Fitting an antibody to the strands and loop of a DUF4440 protein

The surface this antibody covers is a stretch of beta sheet and an adjoining loop on a DUF4440 domain-containing protein from Chloroflexota. The strands offer hydrophobic leucine and isoleucine side chains among glutamines, serines and an arginine, while the loop carries acidic residues. The binder is an Fv, a pair of heavy and light variable domains.

Target sequence: MDWVRFMNAGDVERLGSLFMPAAVWIPKDEPALEGWGAISGWFQRVFGSYQYQLSVSDPVVRFAGDWAVESARVLTIVAPLDGTESSTHNGAYTIIWRRRDDELWAIDRYIDDSG

Starting antibody: VH: QVQLQQSGPGLVKPSGTLSLTCAVSGASISSDYLWSWVRQSPGRGLEWIGGIYYDFPAYYSPSLKSRVTMSVDQPKNQFSLHLTSVTAADTAVYYCARMSVSSSYWGQGTLVTVSS VL: DIQLTQSPSSLSVSVGDRVTITCRASQAIILFFAWYQQKPGKAPKLLLYAVSKLQSGVPSRFSGSGSGTDFTLTISSLQPEDFATYYCQHTGFTNFFGGGTKVEIK

All the structures here are computed, so every effect on binding is a prediction and not a measurement. Antibody residues carry H: or L: for the heavy or light chain, and target residues have no prefix. Numbering runs sequentially along each chain, without a standard antibody scheme.

At the start, H:F56 and L:F93 lie across the strands and both touch L75, while L:F32 covers the area around Q51, Q53 and I77. H:D55 forms a salt bridge with R73. At each step, a script makes one or more substitutions in the incumbent, the best design so far.

Step 1 tries H:F56I + H:Y59T + L:F93H, which is predicted to bind far worse. In the incumbent, H:F56 rests on S57 and R73 through L75, H:Y59 hydrogen bonds to S55, and L:F93 spans Q53 through S55 and L75 through I77. The variant cannot be placed reliably, so its contacts are unknown. Shrinking these side chains together plausibly removes too much packing, but no single substitution can be blamed.

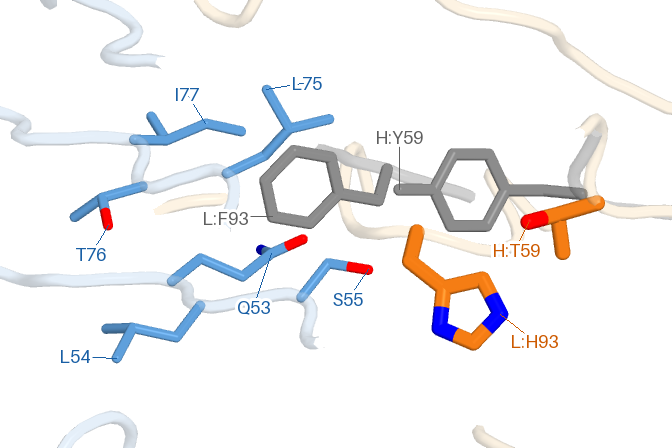
L:F93H and H:Y59T overlaid on the incumbent's pose near Q53, S55, L75 and I77, with old side chains gray, new ones orange and target residues blue. Here and below, any dashes link polar atoms that lie close in one sampled model; the description keeps to bonds found in a majority of the models.

Step 2 makes H:Y53W, and the predicted effect is negative. The tyrosine touches L75, and the larger tryptophan also reaches I77 and T88. However, H:D55 loses its hydrogen bond to N90. The extra bulk may disturb its neighbors by more than the added contact is worth.

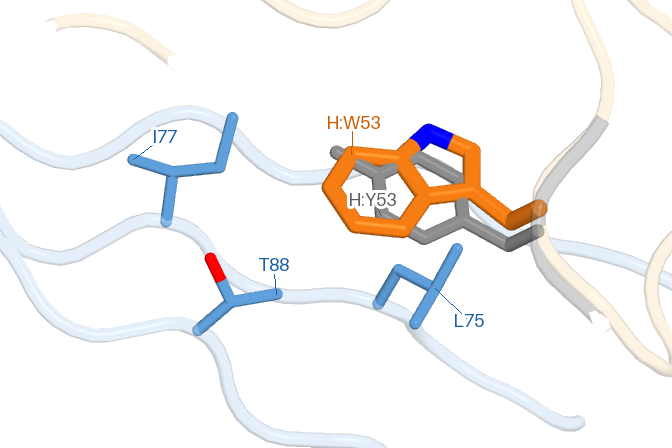
H:Y53W beside target residues L75, I77 and T88.

Step 3, H:F56W, leaves predicted binding about the same. Tryptophan meets S57, R73, V74, L75 and N90 just as phenylalanine does, and the bond from H:D55 to N90 again disappears. The site seems to have room for a larger ring without rewarding it. The starting design remains the incumbent.

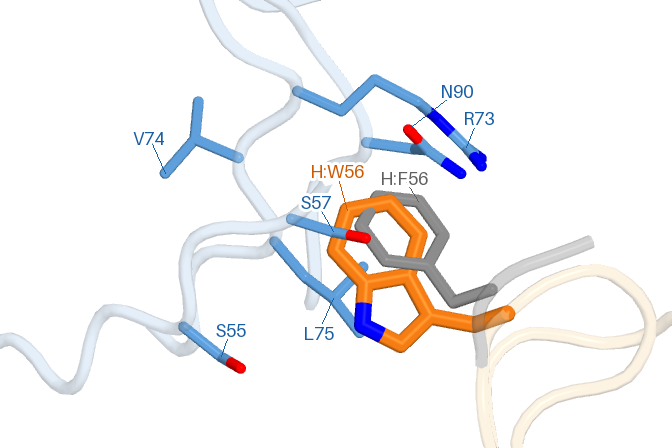
H:F56W among S55, S57, R73, V74, L75 and N90.

In step 4, H:Y53R + H:D55Y + L:I30P has a strongly negative predicted effect. The original residues supply packing against L75, the salt bridge to R73 and contact with Q51, respectively. No dependable model of the new complex emerges. Removing an acid and adding a positive charge near R73 could be unfavorable, and proline could distort the first light-chain loop, but both ideas are conjecture.

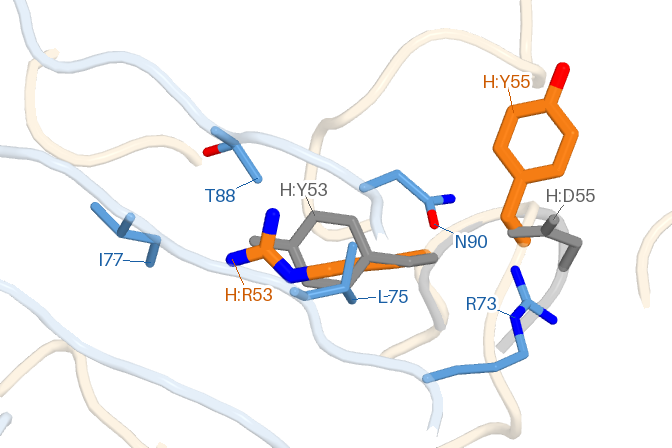
H:Y53R and H:D55Y superimposed on the incumbent's pose, with R73, L75, I77, T88 and N90.

Step 5 introduces H:Y59F, which is predicted to bind better. Removing the hydroxyl ends the hydrogen bond to S55, but the ring stays against that serine and now also touches L75. Elsewhere, H:D55 loses its salt bridge and switches to a backbone hydrogen bond with N90, and L:T91 loses its backbone bond to Q53. Better hydrophobic cover for L75 may outweigh these polar losses. The variant becomes the incumbent.

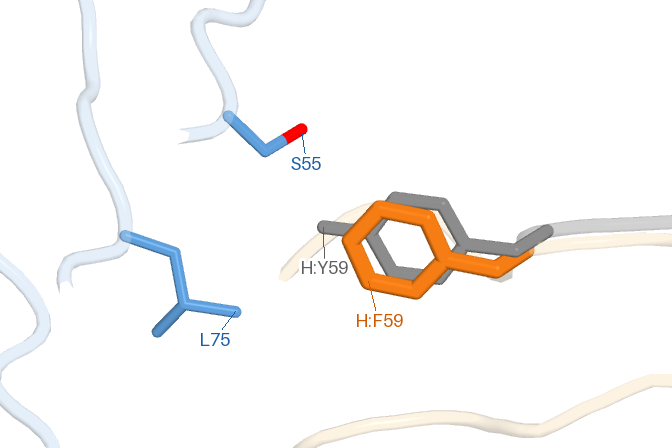
H:Y59F next to S55 and L75.

Step 6 is L:L31I, and its predicted effect is positive. Isoleucine keeps the backbone hydrogen bond to Q51 and the packing against Q51 and L81, while giving up A79. The backbone bond from L:T91 to Q53 returns. Since the new residue touches less of the target, the benefit may come from how its branching near the backbone seats the light chain. It is carried forward with H:Y59F.

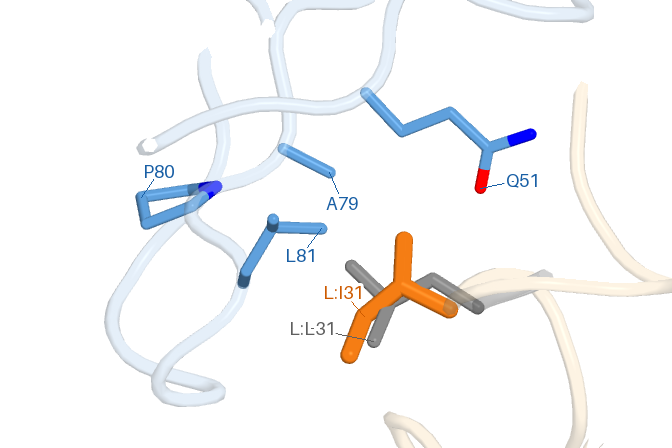
L:L31I with Q51, A79, P80 and L81.

Step 7 combines H:D32E + H:S102T + L:I30R, with an essentially neutral predicted effect. Either acid at H:32 only grazes T88. H:T102 brushes the loop from G83 to S86, where serine had no steady contact, and L:R30 adds L81 to the existing contact with Q51. These modest additions may be offset by the loss of the L:T91 bond to Q53. None of the substitutions is kept.

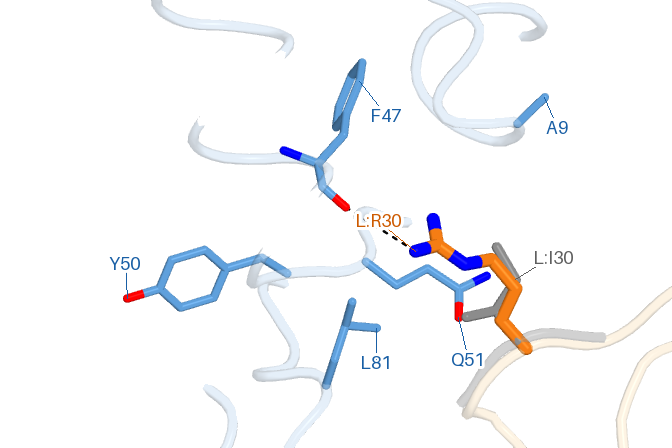
L:I30R shown with A9, F47, Y50, Q51 and L81.

With step 8, L:F32W + L:Y49Q + L:T91E, the antibody is predicted to bind much worse. Tryptophan retains most of the contacts of L:F32 but loses Y52. L:E91 scarcely reaches Q53, where threonine made a backbone hydrogen bond. L:Q49 gains a hydrogen bond to the backbone of G83, which apparently cannot make up for a poorer fit around Y52 and Q53.

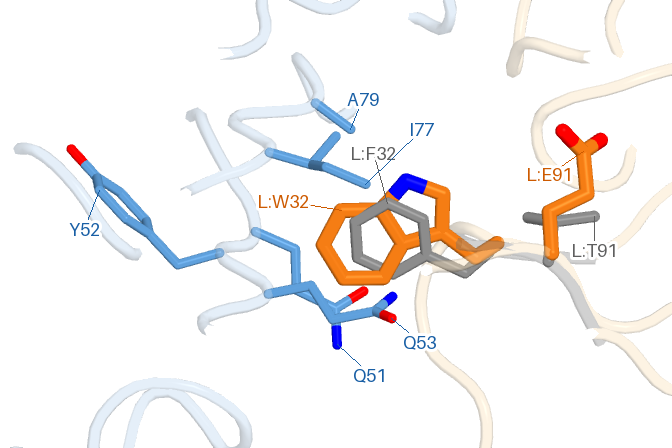
L:F32W and L:T91E near Q51, Y52, Q53, I77 and A79.

Step 9 tests L:F32N alone, and the predicted effect is large and negative. The phenylalanine lies against Q51, Y52, Q53, I77 and A79, whereas asparagine offers only a hydrogen bond to Q51. L:F93 also loses its backbone bond to Q53, although H:S102 gains a bond to E85. This suggests that a small polar group cannot replace the broad packing of the ring, even with glutamines nearby to pair with.

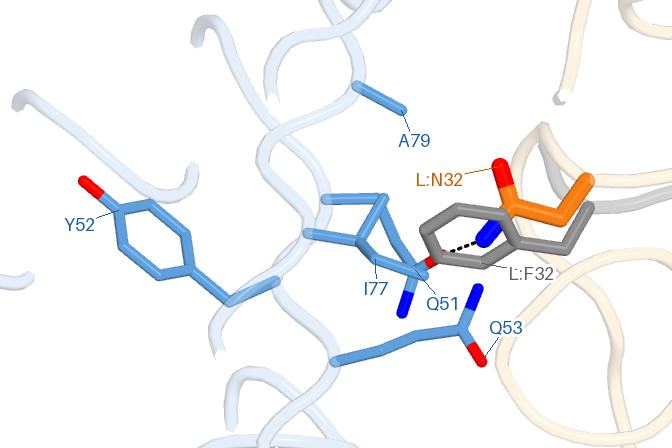
L:F32N facing Q51, Y52, Q53, I77 and A79.

Step 10 brings H:L34Q + H:S102T + L:I29V and is predicted to bind better. None of the old residues holds a steady contact with the target. Now H:T102 rests against E85 and L:V29 makes a backbone hydrogen bond to Q51, while H:Q34 still has no lasting contact. H:D55 also recovers its salt bridge to R73 and its earlier hydrogen bond to N90. Small adjustments around the interface may be helping it settle, though the credit cannot be divided. All three substitutions join the incumbent.

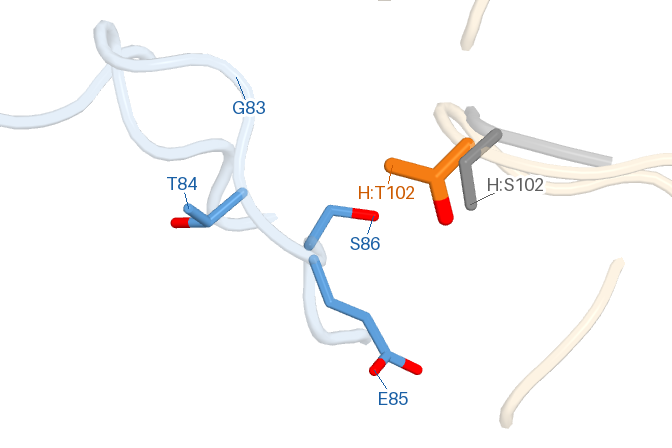
H:S102T alongside G83, T84, E85 and S86.

Step 11, H:F56T + L:F32Y + L:G92Q, is predicted to bind far worse. It removes the ring that covers S57 and L75, adds a hydroxyl to the ring beside Q51, and puts a side chain where glycine just skims Q53 and I77. Lost packing and crowding are both plausible, but the modeled placement is too uncertain to tell.

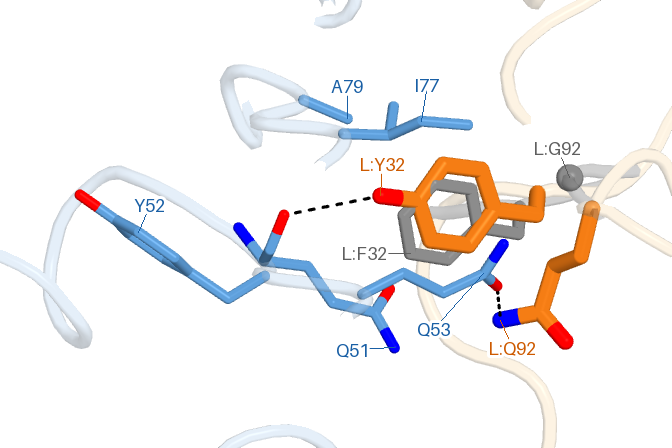
L:F32Y and L:G92Q with Q51, Y52, Q53, I77 and A79.

For step 12, H:F56L + H:T102W + L:K53H, the predicted effect is strongly negative. H:F56 reaches S55, S57, R73, V74 and L75, of which leucine keeps only L75. H:W102 touches S86 as well as E85, and L:H53 preserves the lysine's contacts with D82 and G83. Elsewhere, H:Y53 leaves T88 and L:V29 loses its bond to Q51. The shrunken footprint at H:56 is a likely contributor, though it is not tested alone.

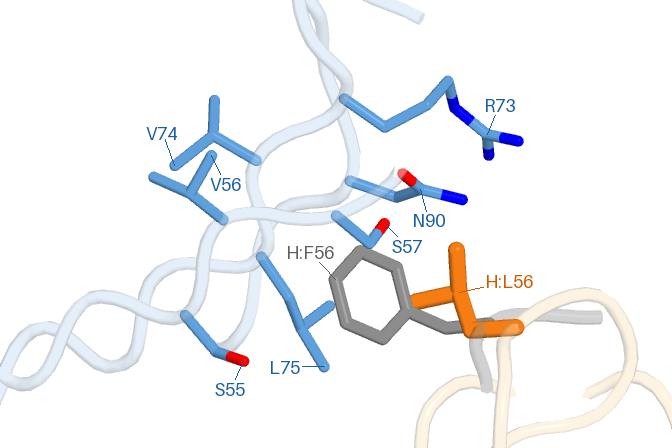
H:F56L near S55, S57, R73, V74 and L75.

Step 13 makes the framework substitution L:Y49I, and predicted binding is about unchanged. Both side chains only brush G83. Nearby, L:K53 gains a hydrogen bond to the G83 backbone as L:A50 loses contact with that residue. H:V101 shifts from S86 to I77, and the L:V29 bond to Q51 is lost. These exchanges appear to cancel, and the incumbent stays.

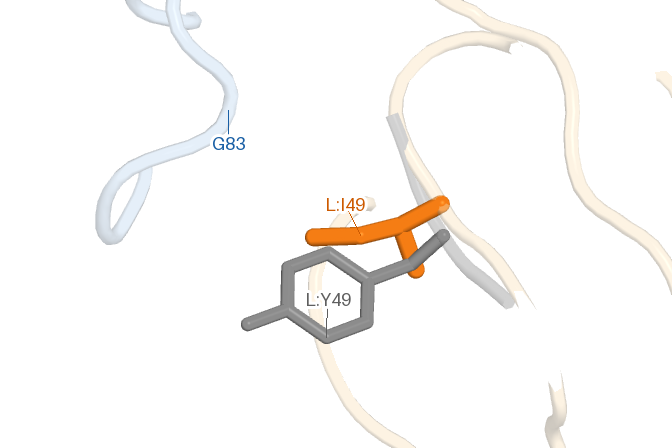
L:Y49I beside target residue G83.

Step 14 applies L:F32L + L:G92D + L:F93D, and the variant is predicted to bind much worse. L:L32 keeps Q51 and Q53 but loses Y52, I77 and A79. L:D92 lies against Q53, which glycine only grazed. L:D93 touches and hydrogen bonds to S55, giving up the ring's reach across L75 through I77 and its backbone bond to Q53. The H:D55 salt bridge goes too. Trading hydrophobic cover for adjacent negative charges probably suits this patch poorly, since carboxylates are costly to pull out of water.

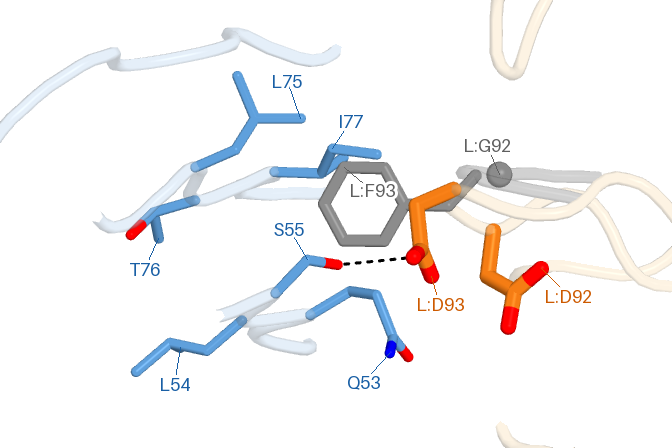
L:F93D and L:G92D with Q53, L54, S55, L75, T76 and I77.

Step 15 tries H:D32T + H:D55Q + H:F56H, which is predicted to bind about as well as the incumbent. H:T32 sits against T88, which aspartate hardly reached. H:Q55 keeps the backbone hydrogen bond to R73 but loses the salt bridge and the bond to N90. H:H56 covers less than phenylalanine, yet still touches S55 and L75 and adds a hydrogen bond to S55. A flat polar ring may be an adequate substitute here, or the T88 contact may compensate. The substitutions are not kept.

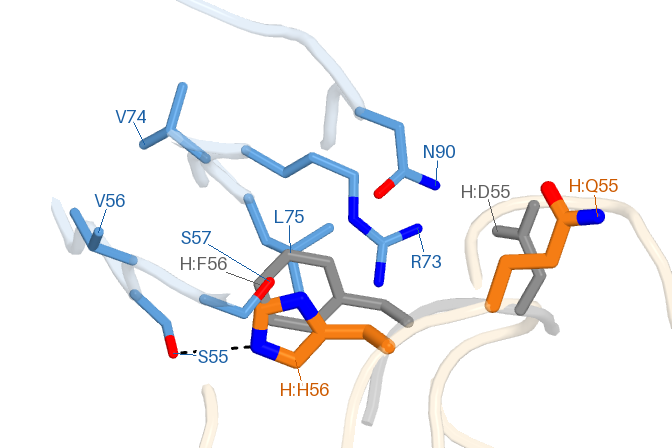
H:F56H and H:D55Q among S55, S57, R73, L75 and N90.

The best design overall is the one from step 10, carrying H:L34Q + H:Y59F + H:S102T + L:I29V + L:L31I. It is predicted to bind far better than the starting antibody, and its interface is modeled with confidence.

Final antibody: VH: QVQLQQSGPGLVKPSGTLSLTCAVSGASISSDYQWSWVRQSPGRGLEWIGGIYYDFPAFYSPSLKSRVTMSVDQPKNQFSLHLTSVTAADTAVYYCARMSVTSSYWGQGTLVTVSS VL: DIQLTQSPSSLSVSVGDRVTITCRASQAVIIFFAWYQQKPGKAPKLLLYAVSKLQSGVPSRFSGSGSGTDFTLTISSLQPEDFATYYCQHTGFTNFFGGGTKVEIK

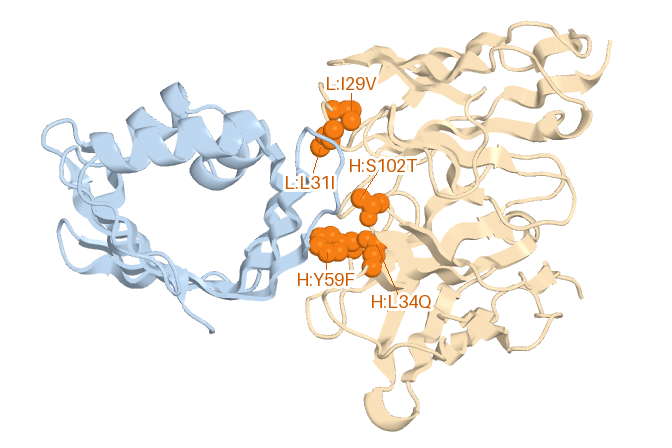
The whole final complex, with the target pale blue, the antibody pale orange and the side chains that differ from the start as orange spheres.

Against this target, the predictions favor flat rings spread over the strands around L75 and I77. The clearest cases are phenylalanine at L:32, which is modeled to do far better than asparagine, and phenylalanine at H:59, which is favored over tyrosine. Phenylalanine also looks worth keeping at L:93, although its replacements are only tested in combinations. H:56 seems to want a ring but is less particular: tryptophan is tolerated alone and histidine in combination, while every variant with a non-aromatic residue there, always alongside other changes, is predicted to bind far worse.

Around those rings, the models favor compact branched residues and backbone hydrogen bonds to the target's glutamines. L:I31 helps on its own, L:V29 and H:T102 belong to a favorable combination, and L:T91 and L:F93 hold Q53. Aspartate at H:55 pairs well with R73, though its salt bridge appears dispensable. The predictions argue against tryptophan at H:53, against combinations that put acids at L:91 through L:93, and above all against trading a broadly packed light-chain ring for a small polar side chain, even one that gains a hydrogen bond.